Student: The target is a minor tail protein, or possibly one domain of it: MSELAASLERIVTALEAAGVSATTDARNLNPPCAWVTVADVTTPTLCGGYQVRAAVCLIAGDFGSGQSLGALGELLDKAAEVVTFDEPVKPMTVTPPGVGVALPALVITTTT

The starting design is a 72-residue minibinder: MSEEEIEELEEKLELLKKIKDNLEEALEEQEKEIEETGDKSEEKIQAIANLKDFIKGYEAKIEAIEEILEEA

Modelled complex:
């Protein structure tokens, strides 16, 4: 187990405490949910320590456009309480395994 | 309204403003990408429309809270 995996699990725990279902395993996506993965890893100095940037991908369920935006907005409100937004969010579309349809998503980049 | 309630609304207002500012920057980035790449796919256009709808929703929430605080 690496410090990277521990950093992602802390984010998952924080999101779930805020009411957002979250996972690091893309095979276990049950939208609406957050998929948490590594965006970037840097070592800021030779003195050690890792700075991990995570991607928090908020994925809405497949509803009508208004209901999908409402669900995604609720995920965003809750995530904003527990993660920082280091970059502008990126809209994208995700097709989770086993779901079979493309779902709207917003990607937050945050530092642990 | 109590001091605690006022502080809670002010904290929420600050958070909503940060989210709205982030969404406005995201919209600018998406519009710039379309201009630079020429990617006018339906997916990209829908993403821009969604961002605009989010921004409008946050503007309405911010205005509502500001009105409450002004009368406190």

How does it sit?

Tutor: Two binder helices lie against the target. On the first, L15, I19 and L23 cover the target's L76, A80 and E81, while residues from N22 to Q30 follow its F85 to P91 stretch. On the second, E43, A47 and L51 meet the target's P91 and T93, F54 rests among L69, L72, G73 and L106, and Y58 and K61 engage D77. All structures and binding changes here are computed predictions, not laboratory measurements.

Student: Does the binder gain or lose affinity with E14A and A47Q?

Tutor: It is predicted to gain, and this design becomes the baseline. Position 14 has no stable contact either way. On the second helix, Q47 keeps alanine's contact with the target's P91, and its longer, polar side chain adds a hydrogen bond to T93. That may explain the gain, but neither swap is tested alone.

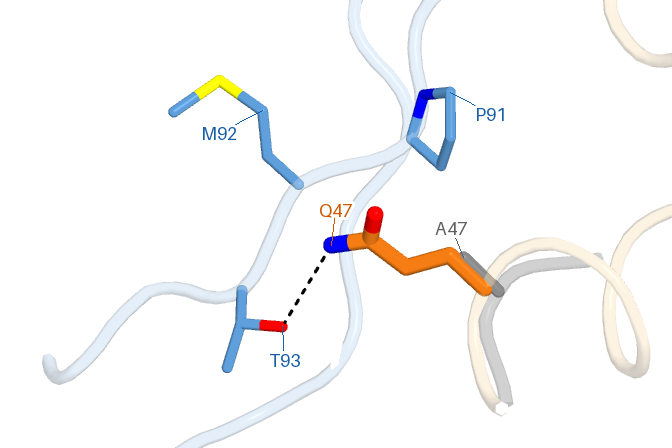
A47Q beside the target's P91, M92 and T93, with the old side chain gray, the new one orange and target residues blue. Only one of the repeated predictions is pictured each time, with dashes for its possible hydrogen bonds; some don't hold up in repeat predictions, and the text doesn't count them.

Student: Does L16I make it a weaker binder?

Tutor: No, predicted binding is about unchanged. L16, on the first helix, only grazes the target's D77, and isoleucine makes no lasting contact, so little is at stake. The baseline stays.

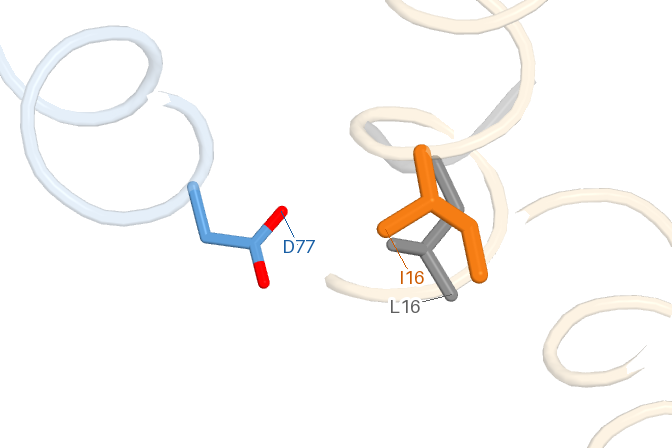
L16I near the target's D77.

Student: Does E31Q enhance affinity over the baseline?

Tutor: No, modelled affinity is comparable. Neither side chain engages the target from this first-helix position, which may be why removing the charge matters little.

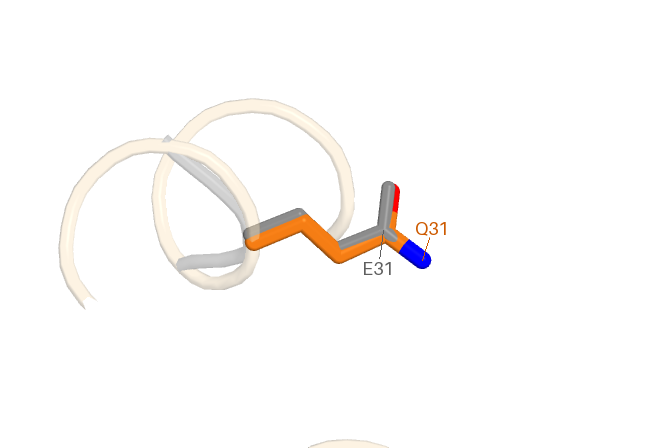
E31Q, with no target residue close enough to draw.

Student: Is affinity gained or lost with I19V?

Tutor: Neither; it is predicted to be conserved. I19 touches the target's L76 and A80, while the shorter valine keeps only L76. The binder's Y58 also stops packing against D77. Those losses seem affordable, but the swap is not kept.

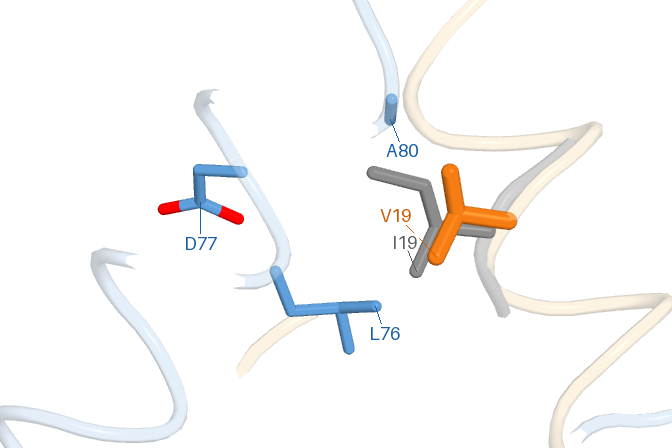
I19V with the target's L76, D77 and A80.

Student: Do L15K and Y58M weaken binding?

Tutor: Yes, the prediction is weaker, so both are dropped. L15 lies against the target's A80 and E81, whereas lysine finds no stable partner. Y58 packs against L76 and D77 and hydrogen-bonds to D77; methionine lacks the hydroxyl and just brushes D77. Either loss, or both, could be responsible.

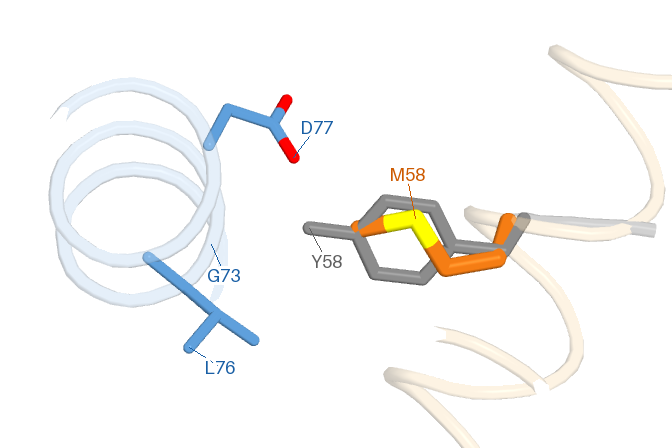
Y58M with the target's G73, L76 and D77.

Student: Does the design with I19D and Q47L show enhanced affinity?

Tutor: No, predicted affinity is greatly diminished, and the binder cannot be placed reliably, so its new contacts are unknown. Aspartate would put a negative charge against the target's nonpolar L76 and A80, close to the acidic D77. Leucine cannot make Q47's hydrogen bond to T93. I suspect the buried charge, but the swaps are not separated, and neither is kept.

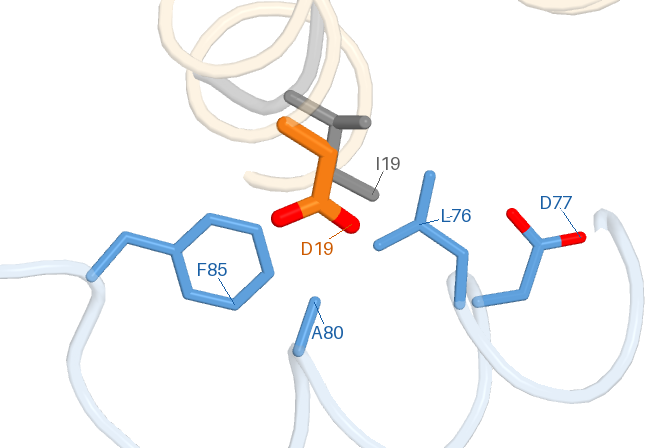
I19D laid onto the earlier design's pose, with the target's L76, D77, A80 and F85.

Student: What about L23Q with A26T: a gain or a loss?

Tutor: A large predicted loss, again without a trustworthy pose. In the baseline, L23 touches the target's L76, and A26 fits against P88 and V89. Glutamine may be too polar for the first spot, and threonine, branched and less suited to helices, may crowd the second. Either could do the damage, and both are discarded.

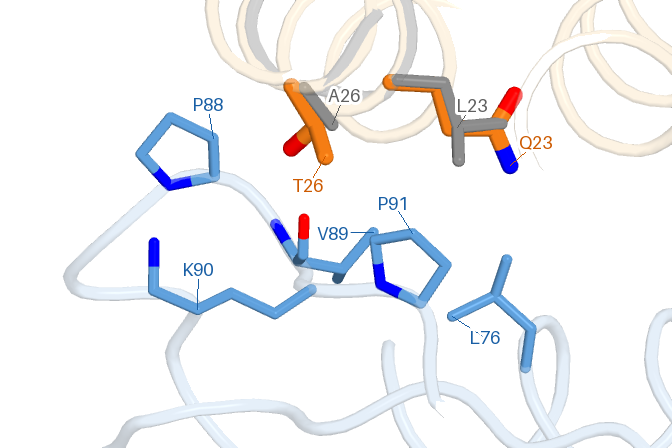
L23Q and A26T laid onto the earlier design's pose, with the target's L76 and P88 to P91.

Student: Does Y58K make the binder weaker?

Tutor: No, it is predicted to be stronger, and it joins E14A and A47Q in the baseline. Lysine gives up tyrosine's packing on the target's L76 and D77, but forms a salt bridge with D77 and a hydrogen bond to the G73 backbone. The binder's K61 also gains a salt bridge with E74, and I19 now touches D77. A flexible, positive side chain seems to suit this acidic patch better than a ring.

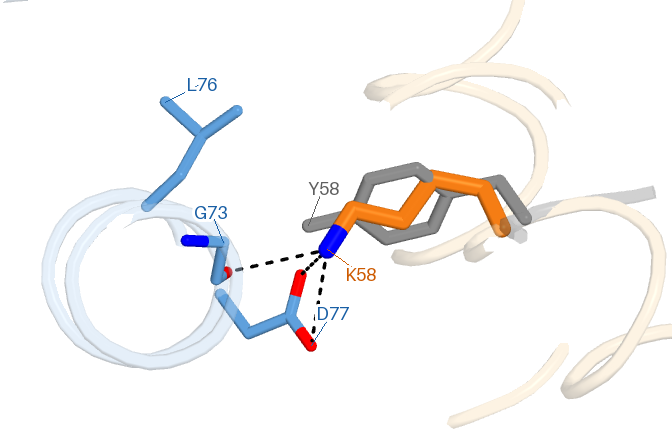
Y58K with the target's G73, L76 and D77.

Student: Do I19V and E29N improve on that baseline?

Tutor: No, computed affinity is comparable. Valine keeps the target's L76 but loses D77 and A80, while the binder's K58 gains packing against D77. At position 29, neutral asparagine loses glutamate's salt bridge with the target's K90 and hardly reaches P88. That bridge appears dispensable here. The baseline stands.

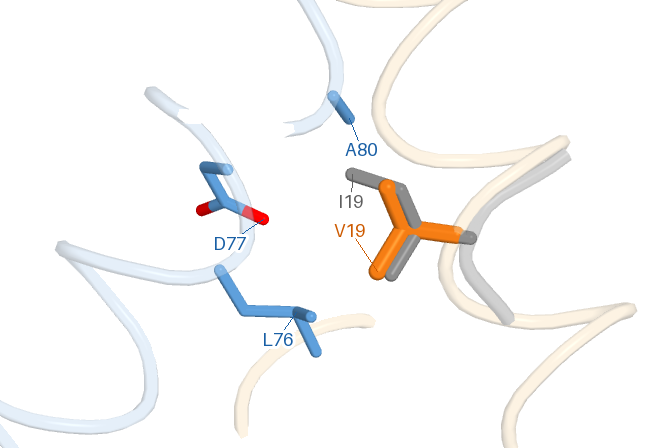
I19V with the target's L76, D77 and A80.

Student: Is affinity gained or lost with F54L and G57M?

Tutor: Neither, in the prediction. Of F54's four target partners, L69, L72, G73 and L106, leucine keeps just L69. One turn along the helix, methionine reaches L69 and G70, where glycine had no stable contact, and the binder's D53 also settles against L69. The additions might offset the losses, but this design alone cannot show that.

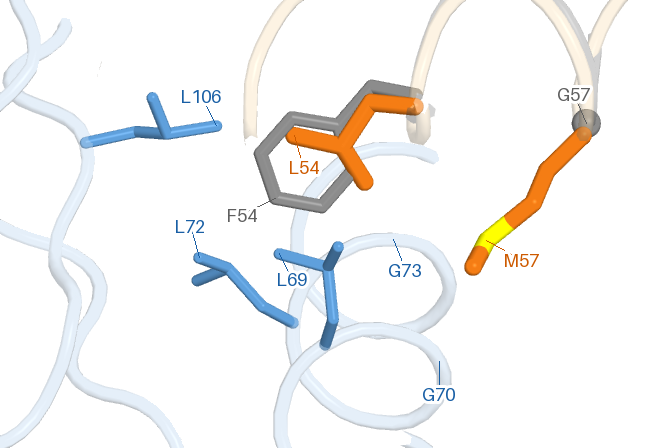
F54L and G57M with the target's L69, G70, L72, G73 and L106.

Student: Does I19V alone weaken the current baseline?

Tutor: No, binding is expected to stay about the same. Valine again holds only the target's L76, and the binder's K58 packs against D77. A smaller hydrophobic residue seems sufficient at 19, though it offers no advantage.

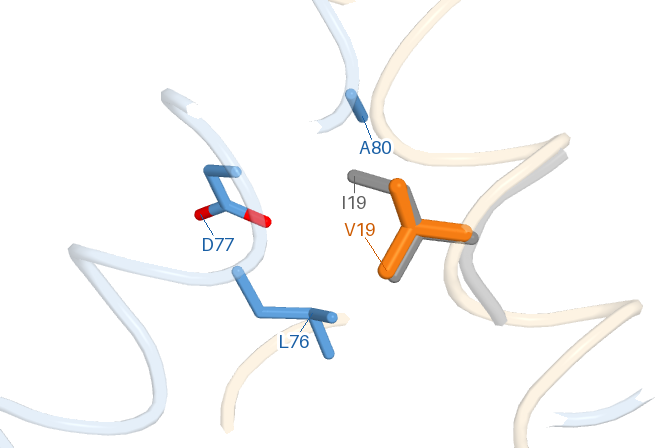
I19V beside the target's L76, D77 and A80.

Student: Does E25A enhance affinity?

Tutor: No, the predictions are comparable. Alanine touches the target's P88 as glutamate does, suggesting that this first-helix contact needs only the base of the side chain.

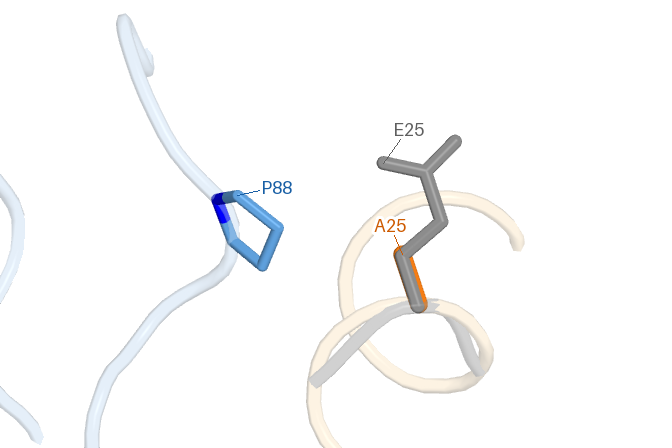
E25A against the target's P88.

Student: Does F54L by itself gain or lose affinity?

Tutor: Neither; modelled affinity holds. Leucine only skims the target's L69, G73 and L106 and loses L72, while the binder's D53 packs against L69. So M57 is not needed to compensate. The contacts do not readily explain why losing so much packing costs so little.

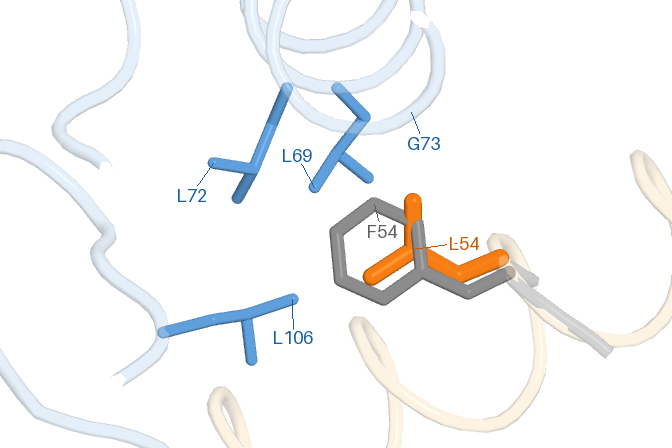
F54L with the target's L69, L72, G73 and L106.

Student: Is binding weaker when E11D accompanies F54L?

Tutor: No, it is predicted to be essentially unchanged. Position 11, on the first helix, has no regular target partner with either acid. L54 and the binder's D53 both lie against the target's L69, and the ring again seems optional.

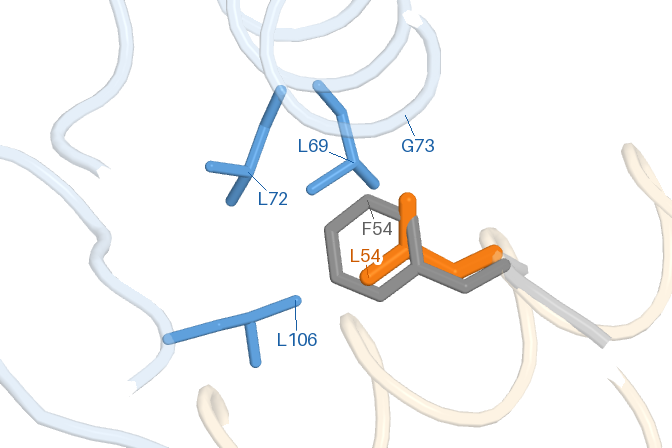
F54L among the target's L69, L72, G73 and L106.

Student: Do E25A and D53E together raise affinity?

Tutor: No, it is computed to be similar. A25 retains the target's P88. On the second helix, D53 has only a glancing contact with L69, and glutamate loses it, apparently at little cost.

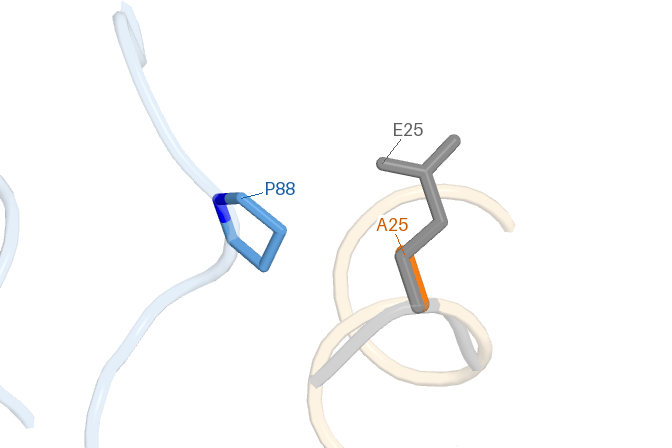
E25A beside the target's P88.

Student: Does G57M alone bring a gain or a loss?

Tutor: Neither is predicted. Methionine adds packing against the target's L69 and G70 where glycine offers no side chain. There is evidently room, but the extra contact brings no clear benefit, so G57 stays.

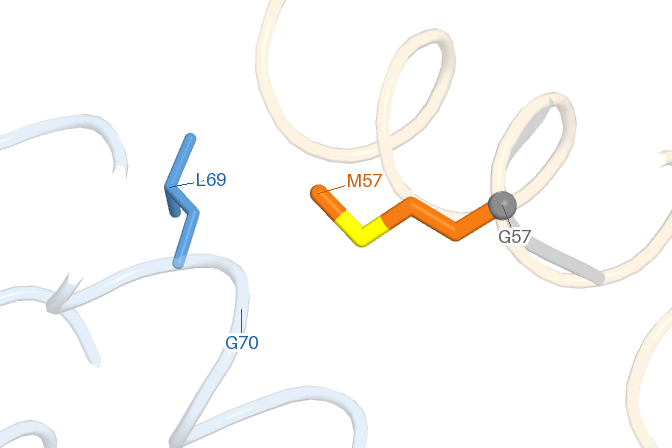
G57M with the target's L69 and G70.

Student: Do E43L and D53S make a weaker binder?

Tutor: No, predicted binding is about level. E43, on the second helix, packs against and hydrogen-bonds to the target's T93; leucine cannot make that bond and scarcely touches it. Serine loses D53's faint contact with L69. Neither interaction looks essential, and the baseline is unchanged.

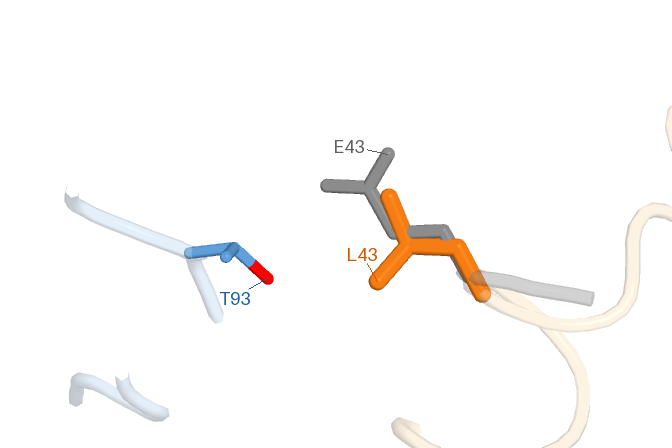
E43L beside the target's T93.

Student: Which design comes out best overall?

Tutor: The one carrying E14A, A47Q and Y58K, with a confidently modelled interface and better predicted binding than the start: MSEEEIEELEEKLALLKKIKDNLEEALEEQEKEIEETGDKSEEKIQQIANLKDFIKGKEAKIEAIEEILEEA

In this model Q47 still touches the target's P91, but its hydrogen bond to T93 is absent, so that explanation for the first gain remains tentative.

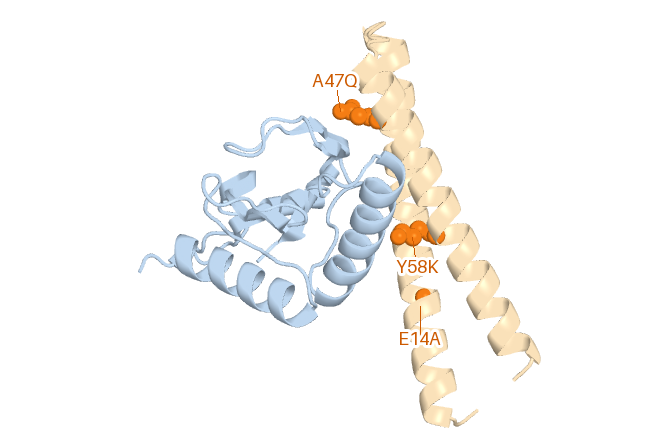
The final complex, with the target pale blue, the binder pale orange and side chains that differ from the start as orange spheres.

Student: So what does this target want from a binder?

Tutor: Most clearly, the predictions favor positive charge facing its E74 and D77, supplied by the binder's K58 and K61, though only position 58 is tested. They also favor keeping hydrophobic side chains at binder positions 15, 19 and 23, over the target's L76 and A80, with valine sufficient at 19. Along the target's loop, the best model has N22 hydrogen-bonding to the backbone of E87 and V89, and a small alanine at 26 against P88 and V89. Glutamine at 47, over P91, is worth retaining, although its benefit is not separated from E14A.

Binder position 54 accepts phenylalanine or leucine beside the target's L69, and the swaps at 25, 29, 43, 53 and 57 change little. The predictions argue against charged or polar residues in the 15, 19 and 23 row, extra bulk at 26, and giving up the hydrogen bonding at 47 or 58. Those warnings all come from paired swaps, so each individual culprit is an inference.